# Exploring a minibinder's interface with a DNA repair methyltransferase

The surface this binder covers is a patch of helices and neighbouring loops on methylated-DNA--protein-cysteine methyltransferase from Thermotogota. It mixes positively charged arginines and lysines with a tyrosine, a proline and several small residues.

Target sequence: MDCGFVSTKIGFVSVYVERGAVTRIEFAKKCEGKVSSEILKQLEQYFEGKRKTLDFPVRFSGTEFQKKVWNELRKIPYGKTVSYGELARKLNTSPRAIGQALKANPLPVYFPCHRVVAKGSIGGFSGGLEWKKMLLELERCNL

Starting binder, 74 residues: QNNMSKEAEERLRKIFKKAGYSEKEIEEIVSVVDKPDEAEAEFGFDILQEELELKPGMEELIAELKKLRKEFLQ

Predicted structure:
Amino acid sequence: MDCGFVSTKIGFVSVYVERGAVTRIEFAKKCEGKVSSEILKQLEQYFEGKRKTLDFPVRFSGTEFQKKVWNELRKIPYGKTVSYGELARKLNTSPRAIGQALKANPLPVYFPCHRVVAKGSIGGFSGGLEWKKMLLELERCNL
Amino acid sequence: QNNMSKEAEERLRKIFKKAGYSEKEIEEIVSVVDKPDEAEAEFGFDILQEELELKPGMEELIAELKKLRKEFLQ
């Protein structure tokens, strides 16, 4: 299994690669292995606040609806947020369906599900709220 | 064991029945908040509040949901 990790101020982030493409990103995990230096460099630069866009190759699976939601996430600008309701309205679906699709995101940060928040609160995050808060603060501070 | 009592669940069901949701939809709605993990339940309530906020005229039901949320979640 090809994997690697980057350090952040609150822990490690692991990246998993198959045939040159990232297939999974996980918070609070350290996987020691060999991964392209370009993939690790992009993640390091992102968590240092020096990069706003990740464009390394990815490979992921999901339902057509999940992929539609995840691809829509990449249209939310760095340092900006939208609500579950706003995204649901845009995609002609329910906030419940949006929430389920975001929970299933295999590539957080690359598909920036942390940029979807509830009205008046941070909302949920499969990696845990500490990580969501860090990602939002990182982006807000490096606009 | 989950944190939602039978009384809280019945209140939740009544809110969404008044909001016009079907019995099948209400089962899914209950499952969204009936979580043993507090952070997941909190997320579920965020989602349900957004559900009602998308519909016109739901102010009283939103207030009832917020009250239930406060009682169910610290």

The binder's third helix lies across target Tyr84, Pro95 and Arg96 and the loop from Ala118 to Gly124, while its second helix also meets Arg96. All structures and outcomes here are computed predictions, not assay results. Each mutant is compared with the parent, the best design so far.

## Val32Ile

Binder Val32, in the second helix, rests against target Arg96. What does isoleucine here do to target engagement?

Result: Probably nothing, by the prediction, and the parent stays. Ile32 still touches Arg96. Binder Glu25 gains a salt bridge to that arginine, while binder Ile29 loses contact with it.

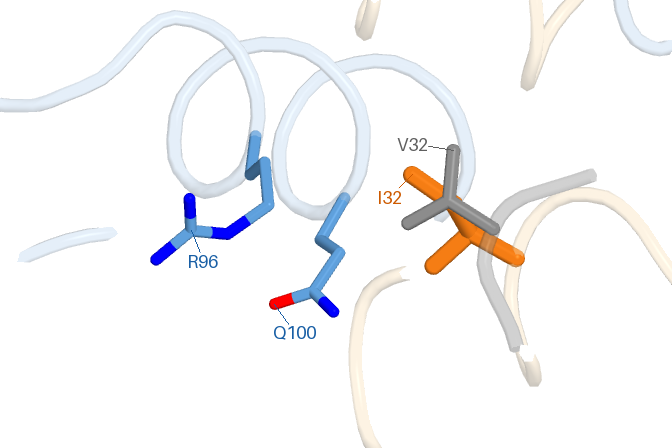
Val32Ile beside target Arg96 and Gln100, with the old side chain gray, the new one orange and target residues blue. These views use one predicted model apiece and draw its polar contacts as dashes; some don't hold up in repeat predictions, and the text doesn't count them.

## Glu51Ile

Binder Glu51, in the third helix, lies against target Pro95 and Arg96, forming a salt bridge with the arginine and a hydrogen bond to its backbone. Is binding lower or higher with isoleucine?

Result: Predicted binding is far lower, and no reliable bound arrangement emerges. Isoleucine's side chain can make neither polar interaction, which likely explains the loss.

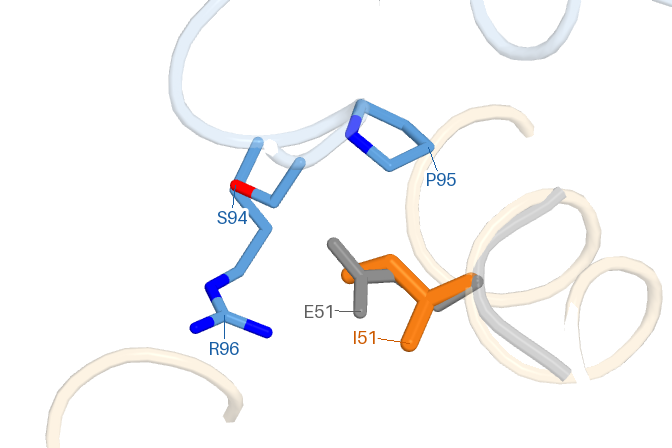
Glu51Ile overlaid on the parent's pose, with target Ser94, Pro95 and Arg96.

## Ile47Phe

Binder Ile47, in the third helix, nestles against target Tyr84, Pro95 and Arg96. If we introduce phenylalanine, does binding go down?

Result: Yes, predicted binding drops sharply. The binder cannot be placed with confidence, perhaps because the ring is too bulky for this space.

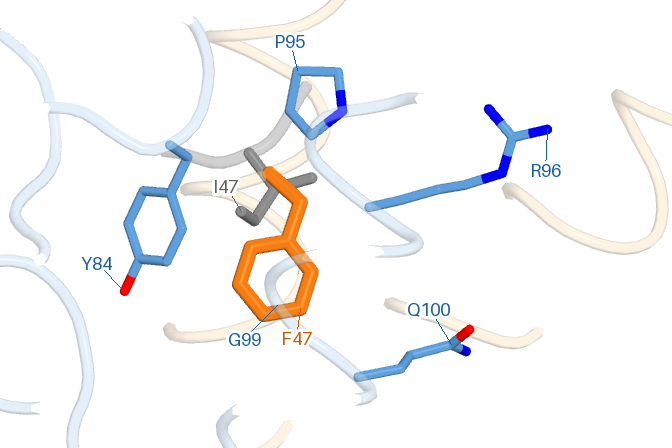
Ile47Phe among target Tyr84, Pro95, Arg96 and Gly99.

## Glu25Leu

Binder Glu25, in the second helix, only grazes target Arg96. Does leucine compromise binding?

Result: Yes, severely, in the prediction. No convincing complex forms. So faint a contact hardly explains this, though a negative charge near Arg96 may matter.

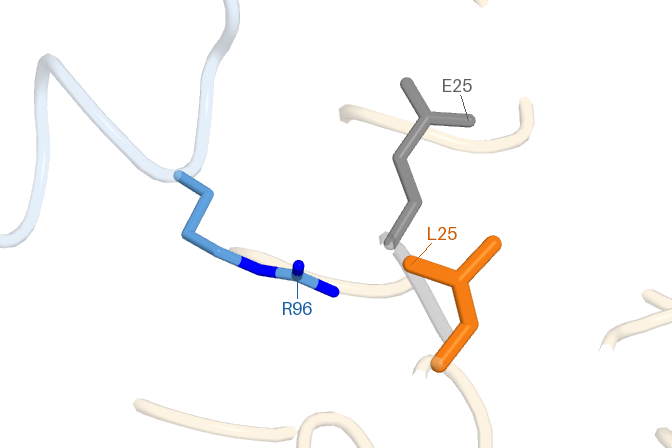
Glu25Leu near target Arg96.

## Tyr21Phe

Binder Tyr21 sits in a loop, just brushing target Arg96. What happens to engagement when phenylalanine removes its hydroxyl?

Result: Predicted engagement is stronger, and this mutant becomes the parent. Phe21 remains marginal to the interface, so the benefit is probably indirect. Binder Glu25 gains a salt bridge to Arg96 as Ile29 loses touch with it, and binder Phe43 trades target Gly99 for Gly123.

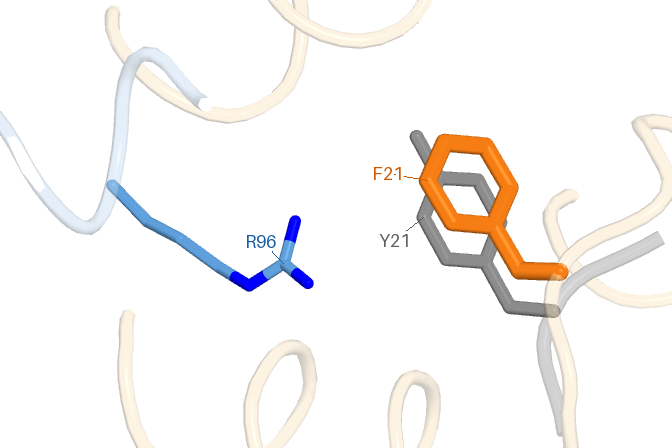
Tyr21Phe near target Arg96.

## Ile47Trp

In the new parent, binder Ile47 still meets target Tyr84, Pro95 and Arg96. Is binding lower or higher with tryptophan?

Result: Much lower, as modelled, with no dependable placement of the binder. Together with Ile47Phe, this suggests that large aromatic rings do not fit.

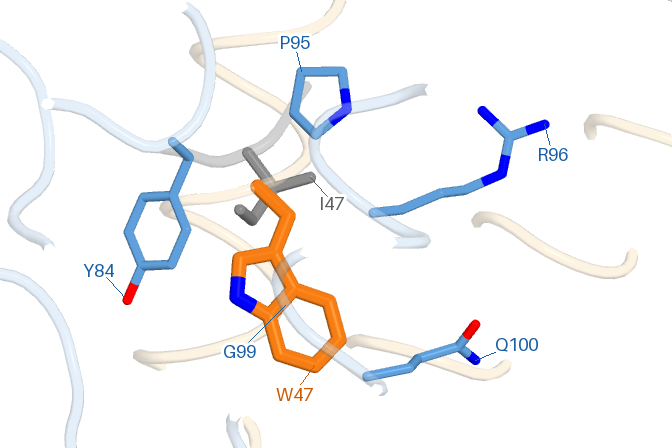
Ile47Trp among target Tyr84, Pro95, Arg96 and Gly99.

## Glu51Asp

Binder Glu51 engages both the side chain and backbone of target Arg96. If we shorten it to aspartate, does binding go down?

Result: Yes, predicted binding drops. Asp51 keeps the salt bridge and the contacts with target Pro95 and Arg96, but loses the backbone hydrogen bond. Binder Ile29 and Val32 pick up contacts with Arg96 without making up the difference. Reach seems to matter alongside charge.

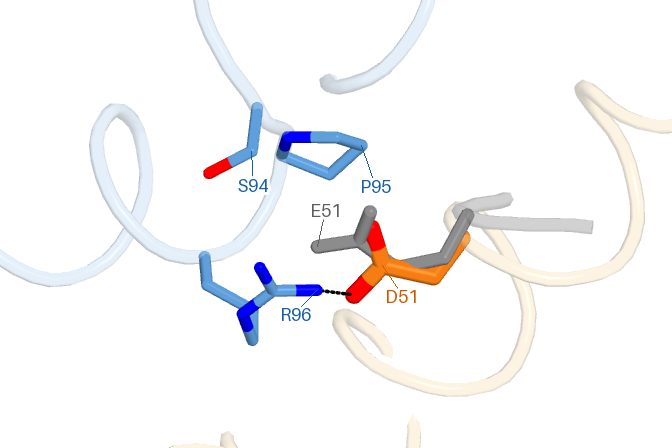
Glu51Asp beside target Ser94, Pro95 and Arg96.

## Ile47Gln

This substitution puts polar glutamine where binder Ile47 touches target Tyr84, Pro95 and Arg96. Does it compromise binding?

Result: Yes, computed binding is far weaker. Gln47 touches Pro95, Arg96 and Gly99 but leaves Tyr84. Among other shifts, binder Asp46 swaps its hydrogen bond to target Ser121 for one to the Gly124 backbone. An amide is probably a poor replacement for hydrocarbon against the tyrosine.

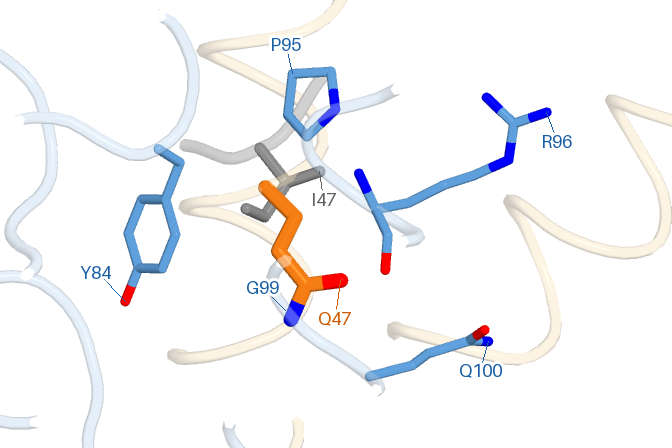
Ile47Gln among target Tyr84, Pro95, Arg96 and Gly99.

## Glu51Val

Small, branched valine replaces binder Glu51, the partner of target Pro95 and Arg96. What is the consequence for engagement?

Result: Much weaker engagement is predicted, with no trustworthy bound structure. Both nonpolar replacements cost more than aspartate, pointing to the carboxylate as the key feature.

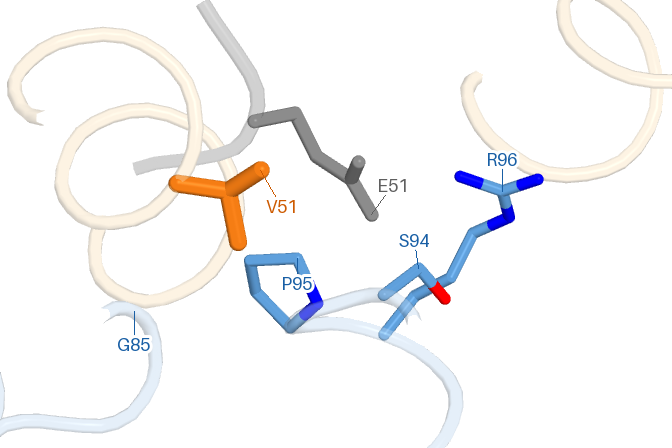
Glu51Val overlaid on the parent's pose, with target Gly85, Ser94, Pro95 and Arg96.

## Leu54Tyr

Binder Leu54, in the third helix, covers target Gly85 and Pro95. Is binding lower or higher with tyrosine?

Result: Lower, in the prediction. Tyr54 keeps Gly85 and reaches target Arg89 but gives up Pro95. Leucine's nonpolar fit against the proline is likely worth more.

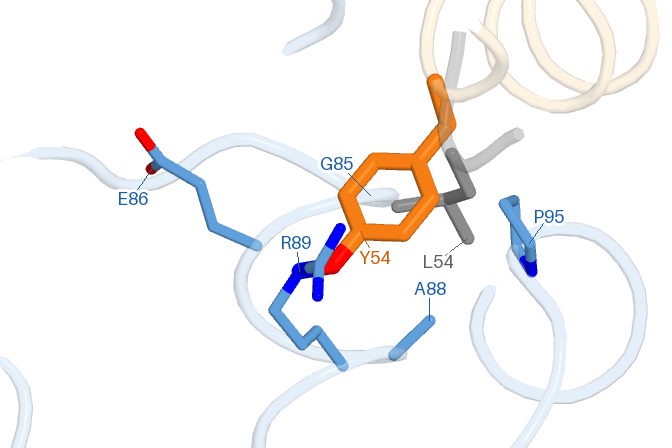
Leu54Tyr beside target Gly85, Arg89 and Pro95.

## Glu53Tyr

Binder Glu53, also in the third helix, scarcely reaches target Lys119. If we introduce tyrosine, does binding go down?

Result: No, predicted binding goes up, and the substitution joins Tyr21Phe in the parent. Tyr53 lies against Lys119, and binder Glu50 gains contact with target Tyr84. The ring plausibly makes use of the lysine's long hydrocarbon stem.

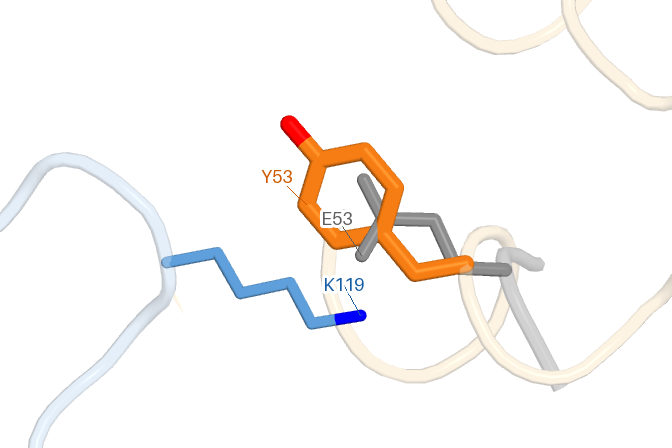
Glu53Tyr beside target Lys119.

## Glu50Leu

Binder Glu50, in the third helix, touches target Tyr84, Pro95 and Ala118 and hydrogen-bonds to the backbones of Gly85 and Lys119. Does leucine compromise binding?

Result: Yes, modelled binding suffers badly, and the binder's position becomes uncertain. Leucine's side chain cannot accept those hydrogen bonds, which probably anchor the helix to two parts of the site.

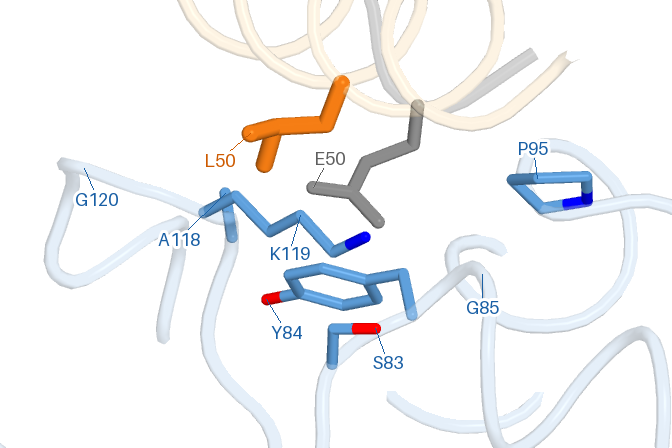
Glu50Leu overlaid on the parent's pose, with target Tyr84, Gly85, Pro95, Ala118 and Lys119.

## Phe21Leu

Binder Phe21 makes only glancing contact with target Arg96. What does leucine in this loop do to engagement?

Result: Predicted engagement is far weaker. Leu21 has no lasting target contact, but that small difference does not explain the drop. The aromatic ring may support the binder's own fold.

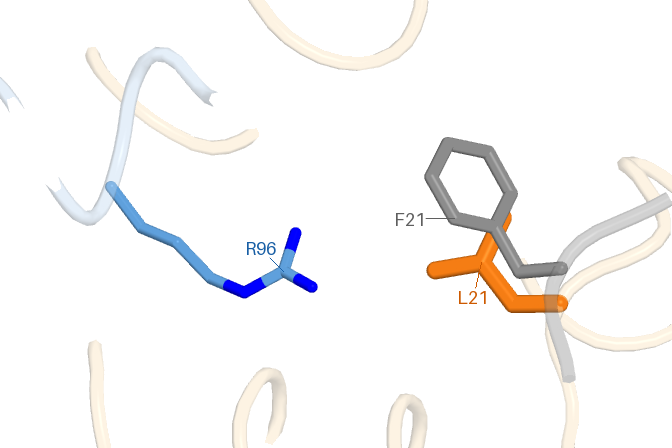
Phe21Leu near target Arg96.

## Ile47Leu

Binder Ile47, against target Tyr84, Pro95 and Arg96, now becomes its isomer leucine. Is binding lower or higher?

Result: Higher, as computed, and the parent takes on this substitution. Leu47 keeps Tyr84 and Arg96 and exchanges Pro95 for Gly99. Glutamine also reaches Gly99, so the advantage likely lies in a better-shaped nonpolar side chain that still holds Tyr84.

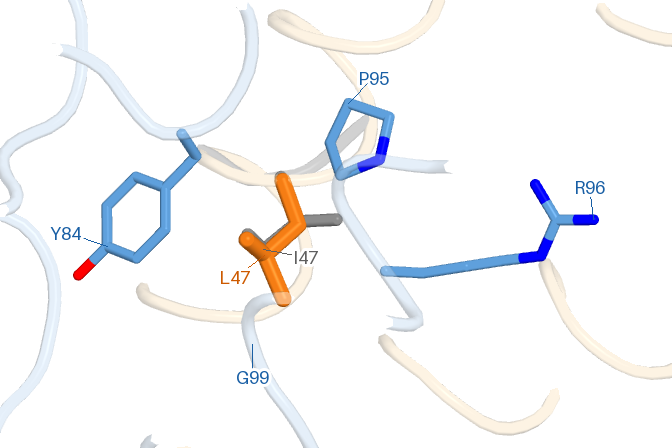
Ile47Leu among target Tyr84, Pro95, Arg96 and Gly99.

## Gln1Asn

Binder Gln1, at the start of the chain, has no persistent contact with the target. If we shorten it to asparagine, does binding go down?

Result: No, predicted binding holds steady, and the parent is kept. Asn1 likewise stays out of the interface.

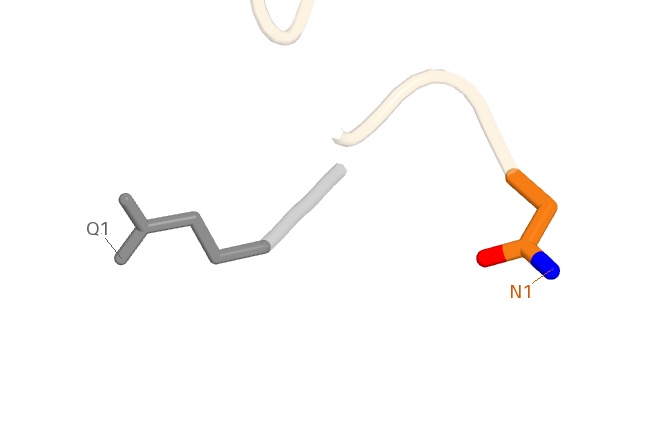
Gln1Asn, with the parent overlaid on the mutant's pose and no target residue close enough to draw.

## Glu38Arg

Binder Glu38 belongs to the third helix but makes no regular target contact. Does reversing its charge with arginine compromise binding?

Result: No, binding is predicted to be about the same, so the parent stays. Arg38 finds no target partner either, which probably explains the tolerance.

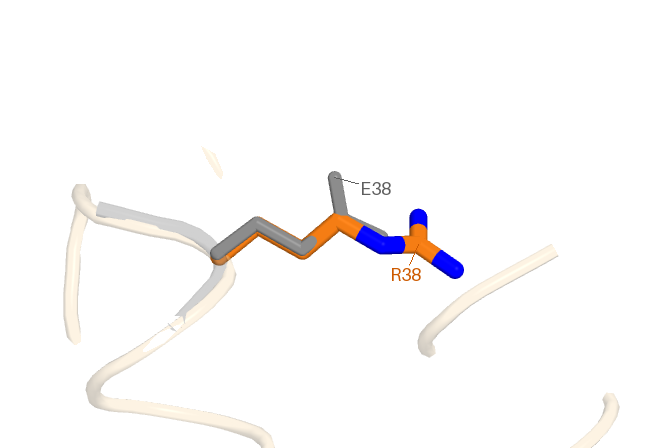
Glu38Arg, with no target residue near enough to show.

## Lys35Glu

Binder Lys35, in a loop, lies near target Lys103 in the starting design but has no stable target contact in the parent. What does glutamate do to engagement?

Result: Essentially no change is predicted, and the substitution is not kept. Despite its opposite charge, Glu35 forms no lasting pair with Lys103.

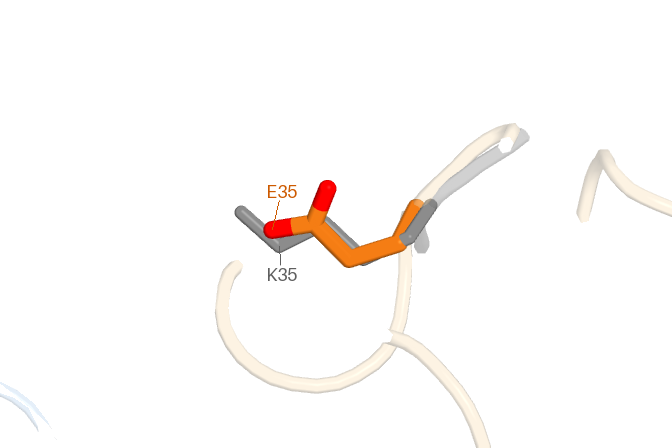
Lys35Glu, with no target residue in drawing range.

## What this target wants from a binder

The best design carries Tyr21Phe, Ile47Leu and Glu53Tyr. Its predicted binding is far better than the starting design's, and its interface is modelled with confidence.

Final sequence: QNNMSKEAEERLRKIFKKAGFSEKEIEEIVSVVDKPDEAEAEFGFDLLQEELYLKPGMEELIAELKKLRKEFLQ

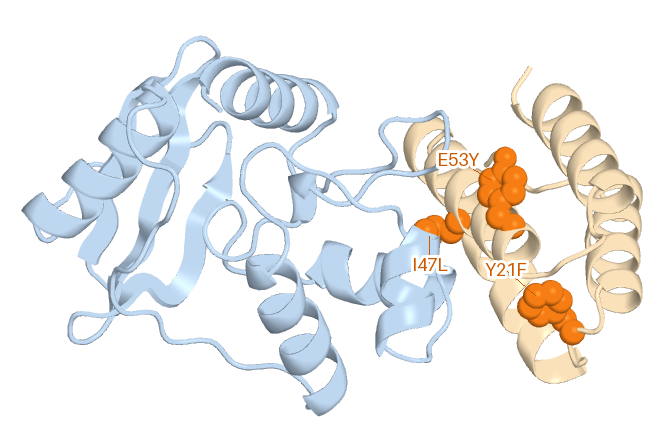
The final complex, with the target pale blue, the binder pale orange and the Tyr21Phe, Ile47Leu and Glu53Tyr side chains as orange spheres.

The predictions favor a helix anchored by two glutamates. Binder Glu50 hydrogen-bonds to the target backbone at Gly85 and Lys119, and binder Glu51 holds both the backbone and the charge of target Arg96. Around them, the preferred binder residues are leucine at 47 against target Tyr84, leucine at 54 against target Pro95 and tyrosine at 53 along target Lys119. Phenylalanine is favored at 21, probably for indirect reasons.

Binder Glu25 and Glu28 add salt bridges to target Arg96, and binder Glu40 adds one to target Lys103. Binder Phe43 covers target Tyr84 and nearby glycines, while binder Asp46 hydrogen-bonds to target Ser121. Of these supporting positions, only 25 is tested by substitution.

The predictions argue against nonpolar replacements at binder positions 25, 50 and 51, a shorter acid at 51, aromatic rings or glutamine at 47, tyrosine at 54 and leucine at 21. The substitutions tried at 1, 32, 35 and 38 make little predicted difference.